A binder for this site on the GemA protein must cover a largely hydrophobic patch between helices while accommodating the positively charged side chains around it. Burying nonpolar surface is favorable, but taking water away from a charge is costly unless a polar partner replaces it.

Target sequence: MRRKPLDPAKVRLVQVARKRLGLTDDDYRNILMRVGGVSSSRDLTAEAFRELMELFAKLGFQSDANRTNLGRRPGFATAGQVAAIRRLWAEYTEGTGTETQLGHWLERTWRVSALRFLPEKDARSAVIILKNMVTRKTRP

Starting minibinder, 66 residues: SPEAVQKALAIMMKMLVEALEKGNKDLEETFKKLVKKVADETKGEMSEEEARKEVDKLKDELINYQ

All structures and binding effects described here are computed predictions, not measurements. Initially, the binder's first helix lays Met13, Leu16, Val17 and Leu20 across the patch, with Glu21 paired to target Arg50. Its third helix brings Glu61 to target Arg20 and Leu62 to target Arg12, Leu13 and Val16. Each design is made from, and compared with, the best so far, called the template.

## Design 1: Gln6Gly + Met13Ile

With Gln6Gly + Met13Ile, both in the first helix, predicted affinity increases. Binder position 6 only grazes the target before and after. Isoleucine keeps methionine's contacts with target Ala17 and Met53 but exchanges Leu13 and Val16 for Phe56 and Ala57. Binder Leu9 also gains target Leu21, binder Lys14 gains target Ala57, and binder Lys57 approaches the like-charged target Arg20. The branched side chain may seat the helix better, although neither mutation is tested alone. Both enter the template.

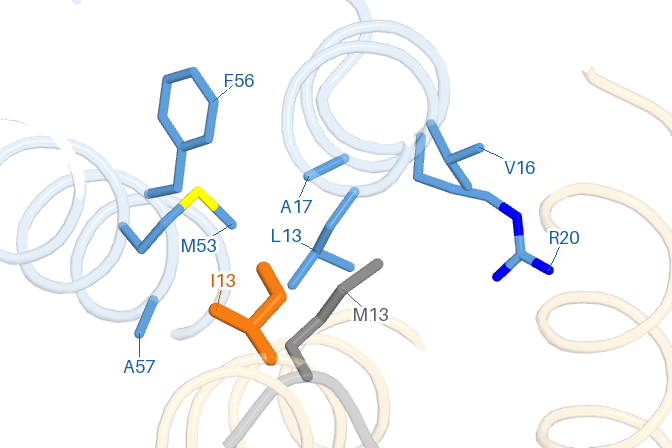
Met13Ile, with the old side chain gray, the new one orange, and target residues including Ala17, Met53, Phe56 and Ala57 blue. Dashes in these pictures mark polar contacts in a single prediction; only those that persist from model to model count as bonds in the text.

## Design 2: Lys7Met

Lys7Met is predicted to be very harmful. In the template, this first-helix lysine rests against target Phe61; with methionine, the binder cannot be placed reliably. Methionine ordinarily suits an aromatic neighbor, so that contact does not explain the result. Lysine stays.

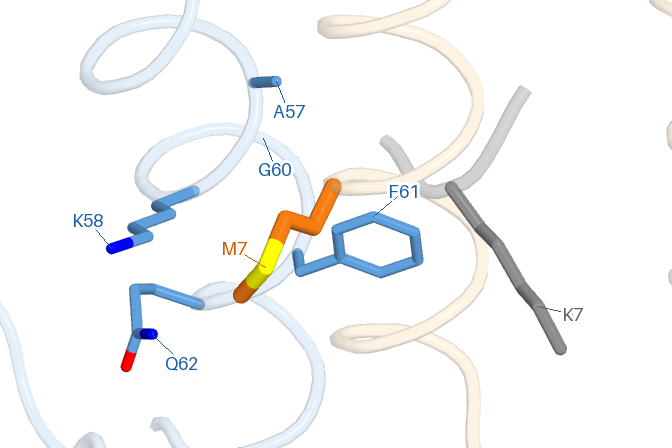
Lys7Met laid onto the template's pose, near target Ala57, Gly60 and Phe61.

## Design 3: Leu62Val

Predicted affinity falls with Leu62Val in the third helix. Leucine spans target Arg12, Leu13 and Val16, whereas valine reaches only Val16, and binder Lys14 also loses target Ala57. Valine appears too short for this space and is not adopted.

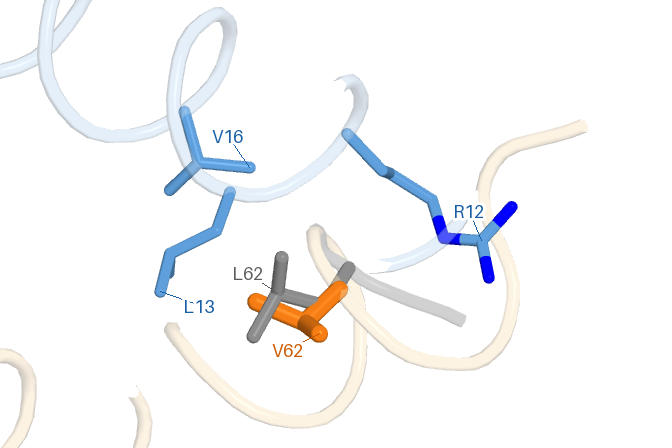
Leu62Val beside target Arg12, Leu13 and Val16.

## Design 4: Val17Ile + Glu61Ile

Val17Ile + Glu61Ile makes the design far less likely to bind, by the model. In the template, binder Val17 lies against target Phe49 and Met53, while binder Glu61 touches target Val16 and forms a salt bridge with Arg20. The variant yields no dependable complex. Crowding or the removed charge could be responsible, and neither mutation is kept.

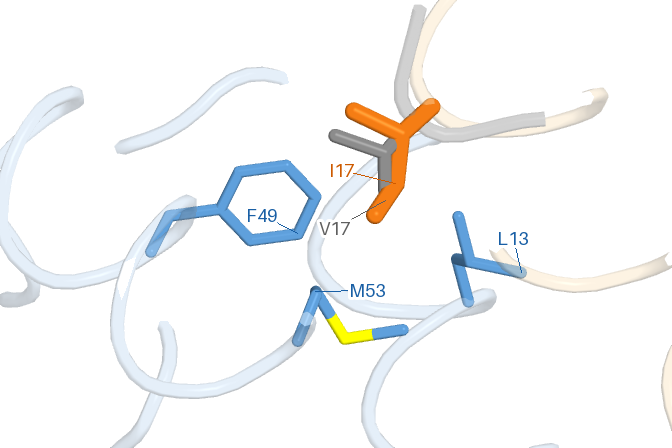
Val17Ile with target Leu13, Phe49 and Met53.

## Design 5: Glu21Gly

Glu21Gly lowers predicted affinity sharply. The first-helix glutamate lies along target Arg50 and pairs with its charge, while glycine merely brushes target Lys10. The lost salt bridge is a likely cause, perhaps compounded by glycine's weak helix propensity. The template retains glutamate.

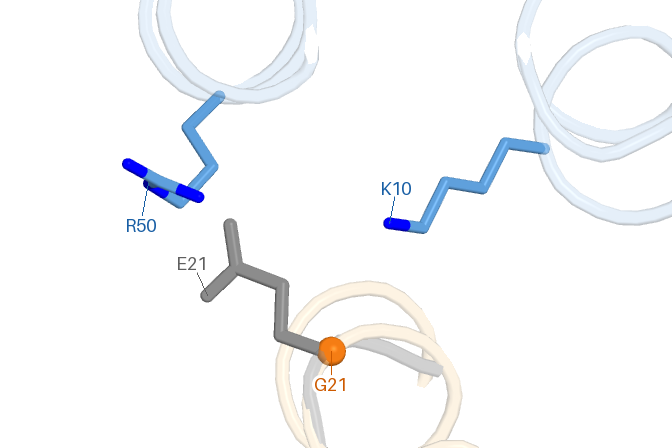
Glu21Gly near target Lys10 and Arg50.

## Design 6: Glu54Leu

Glu54Leu, in the third helix, is expected to hurt binding. Glutamate forms a salt bridge with target Arg20, but leucine finds no lasting partner. This position seems to contribute through charge, and the mutation is dropped.

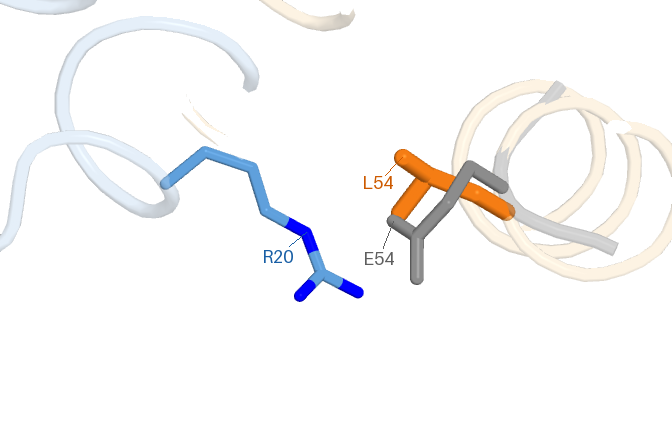
Glu54Leu opposite target Arg20.

## Design 7: Leu20Asp + Lys25Met

Predicted affinity falls steeply with Leu20Asp + Lys25Met. In the template, binder Leu20 covers target Ala9, Lys10 and Leu13, while the binder's loop residue Lys25 scarcely reaches target Asp7. No trustworthy arrangement emerges for the variant. Placing a carboxylate against nonpolar surface is a plausible cause, though the two mutations are not separated. Both are discarded.

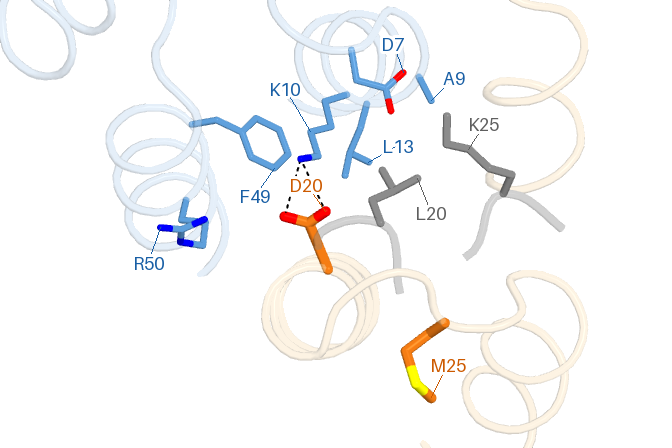
Leu20Asp + Lys25Met with target Asp7, Ala9, Lys10 and Leu13.

## Design 8: Ala10Val + Tyr65Asp

Ala10Val + Tyr65Asp is predicted to be harmful. Valine retains alanine's contacts with target Ala57 and Phe61. In the binder's tail, tyrosine lies across target Arg12, Gln15 and Val16, whereas aspartate only skims Arg12 and Lys19. Binder Leu9 also loses target Leu21, and binder Ile13 loses target Ala17 and Phe56, hinting that valine may lift the first helix. Either mutation could contribute, and the template stands.

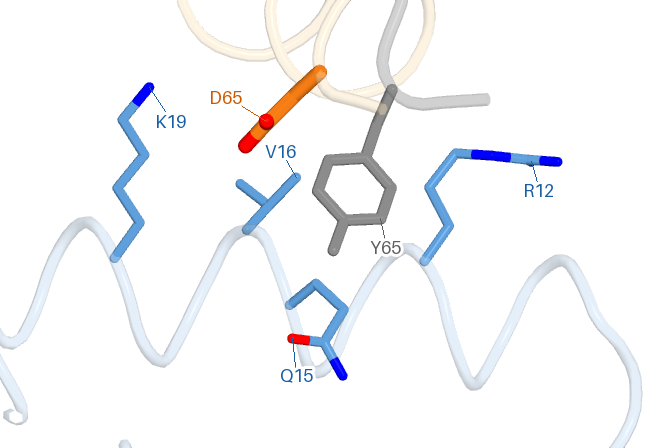
Tyr65Asp beside target Arg12, Gln15, Val16 and Lys19.

## Design 9: Leu9Trp + Val17Ile

Leu9Trp + Val17Ile leaves predicted affinity about the same. Tryptophan keeps leucine's contacts with target Arg20 and Leu21, adds Ala17, Ala57 and Gly60, and hydrogen-bonds to the backbone of Phe56. Binder residue 17 keeps target Met53 but trades Phe49 for Arg50. Losses nearby may offset the gains: binder Ala10 leaves target Ala57, and binder Ile13 leaves target Ala17 and Phe56. Neither mutation is carried forward, but tolerance of Val17Ile here casts suspicion on Glu61Ile in design 4.

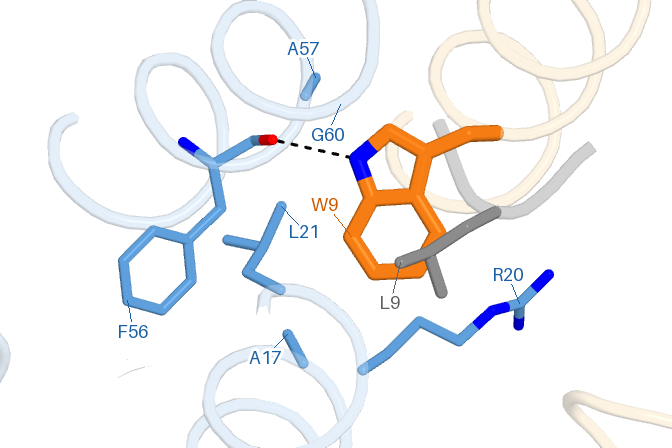
Leu9Trp among target Ala17, Arg20, Leu21, Phe56, Ala57 and Gly60.

## Design 10: Ile13Leu + Tyr65Asn

Ile13Leu + Tyr65Asn is predicted to be harmless, though no improvement. Leucine preserves isoleucine's contacts with target Ala17, Met53 and Phe56, losing Ala57. Asparagine gives up tyrosine's hold on target Arg12, Gln15 and Val16, suggesting that the aromatic ring is dispensable in this combination. The template is unchanged.

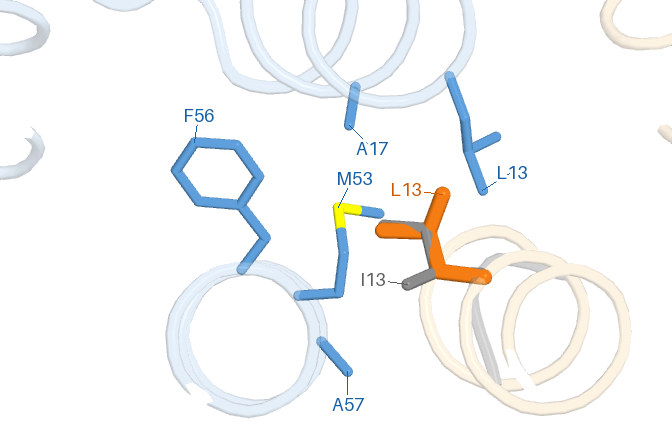
Ile13Leu among target Ala17, Met53, Phe56 and Ala57.

## Design 11: Leu62Phe

Predicted affinity rises with Leu62Phe. Phenylalanine keeps leucine's packing against target Arg12 and Leu13 and gives up Val16, while its backbone makes a hydrogen bond to Arg12. Since valine here reaches only target Val16 and fares worse, covering Arg12 and Leu13 appears to matter more, a role that suits a broad ring. This design becomes the template.

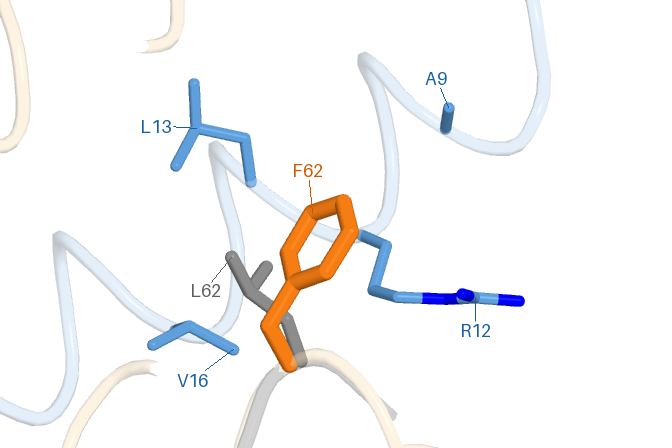
Leu62Phe with target Ala9, Arg12, Leu13 and Val16.

## Design 12: Gly6Asn + Glu54Met

Gly6Asn + Glu54Met is expected to hurt binding greatly. Asparagine settles against target Gly60 and Phe61, which glycine hardly meets, and hydrogen-bonds to the Phe61 backbone. Methionine, however, reduces the salt bridge with target Arg20 to a glancing contact. That loss echoes design 6, although asparagine may add a cost of its own. Neither is retained.

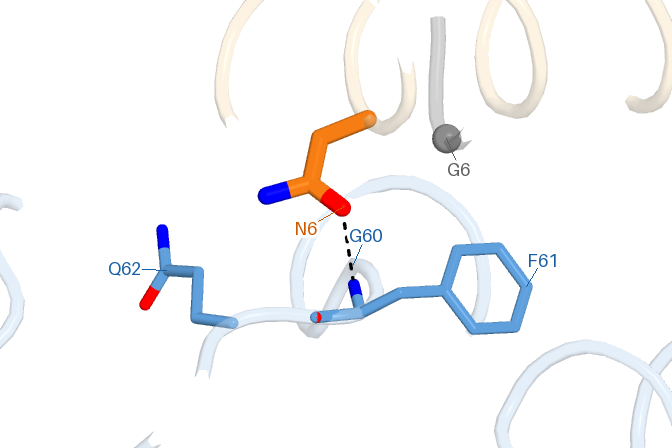
Gly6Asn beside target Gly60, Phe61 and Gln62.

## Design 13: Glu21Val + Glu61Phe

By the model, Glu21Val + Glu61Phe is much less likely to bind. The mutations remove the acids paired with target Arg50 and Arg20, respectively, and the binder's placement becomes uncertain. Hydrophobic groups presumably cannot substitute for these charge pairs, and both glutamates remain.

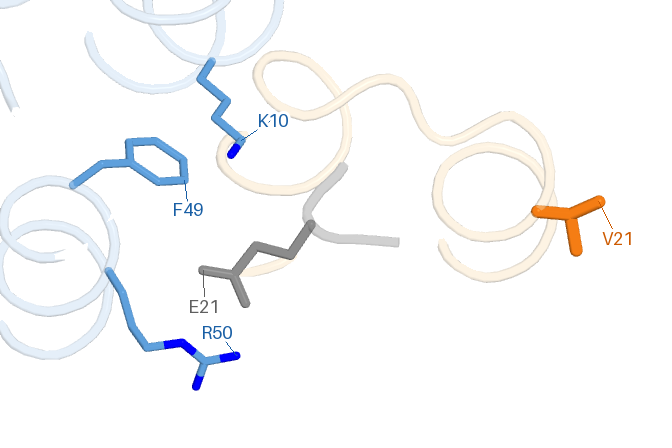
Glu21Val laid onto the template's pose, near target Lys10, Phe49 and Arg50.

## Design 14: Leu9Lys + Ala10Phe

Leu9Lys + Ala10Phe brings a large decrease in predicted affinity. Where leucine rests on target Arg20 and Leu21, lysine pairs with target Asp64 but puts a positive charge near Arg20. Phenylalanine meets the same target residues as alanine, Ala57 and Phe61. Binder Ile13 loses target Ala17 and Phe56, and binder Lys14 loses target Ala57. Repulsion, excess bulk or both may unseat the helix, and the pair is set aside.

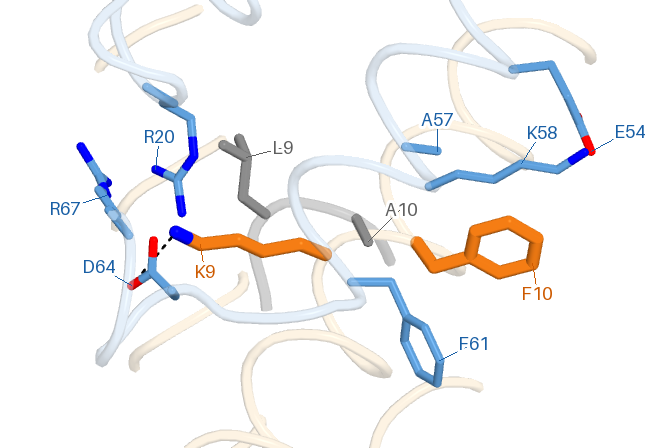
Leu9Lys + Ala10Phe with target Arg20, Ala57, Phe61 and Asp64.

## Design 15: Glu21Trp

Glu21Trp is predicted to be strongly harmful. Tryptophan spreads over target Ala46, Glu47 and Arg50, but the salt bridge disappears and the binder shifts. Glycine and tryptophan both fare poorly here, which points to charge more than size. Glutamate is kept.

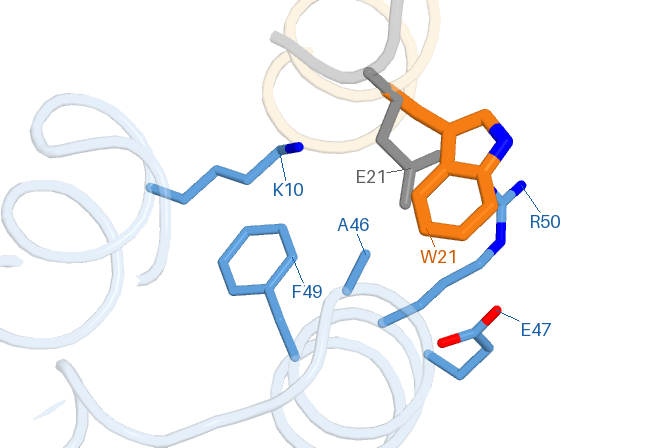
Glu21Trp near target Ala46, Glu47 and Arg50.

## Design 16: Leu20Phe + Glu61Asp

With Leu20Phe + Glu61Asp, predicted affinity decreases greatly. Phenylalanine touches target Ala9, Lys10 and Leu13, as leucine does. Aspartate stays against target Val16 but moves the salt bridge from Arg20 to Lys19, and binder Phe62 gains target Val16. The ring may fit poorly, or the diverted bridge may be costly; the contacts do not settle which. Neither mutation is adopted.

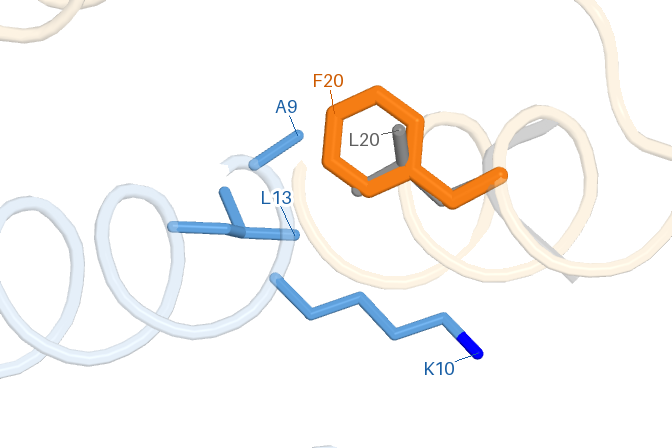
Leu20Phe against target Ala9, Lys10 and Leu13.

## Design 17: Lys57Glu + Glu61Asp

Predicted affinity holds roughly steady with Lys57Glu + Glu61Asp, both in the third helix. Binder residue 57 exchanges packing and a backbone hydrogen bond with target Arg20 for a salt bridge to it. Aspartate retains target Val16 and the bridge to Arg20, adding another to Lys19. The shorter acid thus seems acceptable in this setting, but the extra charge pairs bring no evident gain, and the template stays.

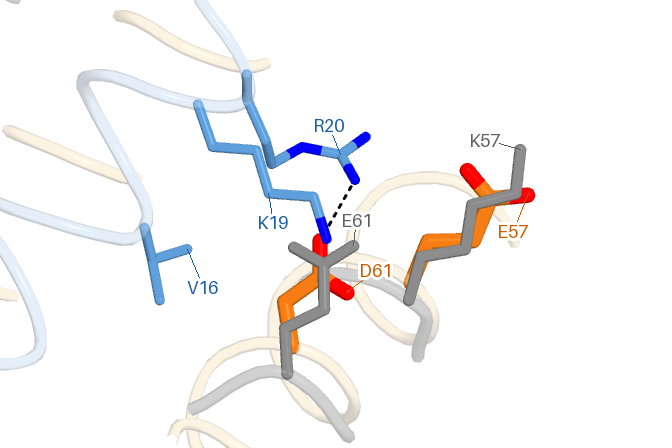
Lys57Glu + Glu61Asp with target Val16, Lys19 and Arg20.

## What the site asks of a binder

The best design overall is design 11, which carries Gln6Gly + Met13Ile + Leu62Phe and has higher predicted affinity than the starting binder.

Final sequence: SPEAVGKALAIMIKMLVEALEKGNKDLEETFKKLVKKVADETKGEMSEEEARKEVDKLKDEFINYQ

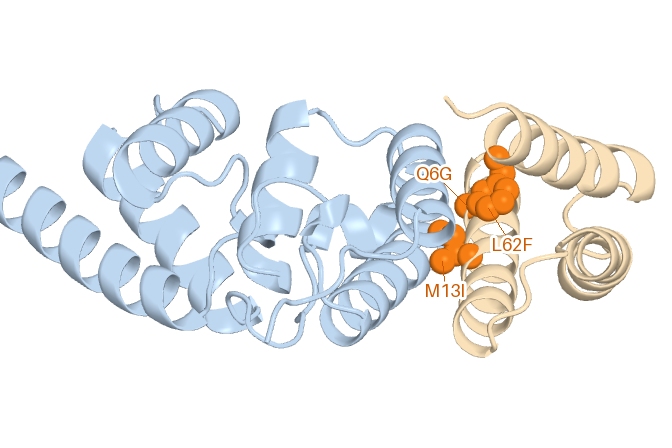
The final complex, with the target pale blue, the binder pale orange, and side chains that differ from the start as orange spheres.

The predictions favor a hydrophobic center flanked by acids. Binder Leu9, Ile13, Leu16, Val17 and Leu20 supply medium-sized aliphatic side chains along the first helix, with a small alanine at position 10. On the third helix, binder Leu58 covers target Val16, and position 62 prefers phenylalanine to leucine, and leucine to valine, apparently to cover target Arg12 and Leu13. At the rim, single mutations support binder Glu21 opposite target Arg50 and binder Glu54 opposite target Arg20, while paired mutations suggest an acid at binder position 61 too.

The predictions disfavor neutralizing these acids and, for unclear reasons, replacing binder Lys7 with methionine. Less directly, they argue against bulk at binder position 10, positive charge at 9, and an acid or aromatic ring at 20. Added contacts alone are a poor guide to predicted affinity, especially when they come at the expense of central packing or an existing salt bridge.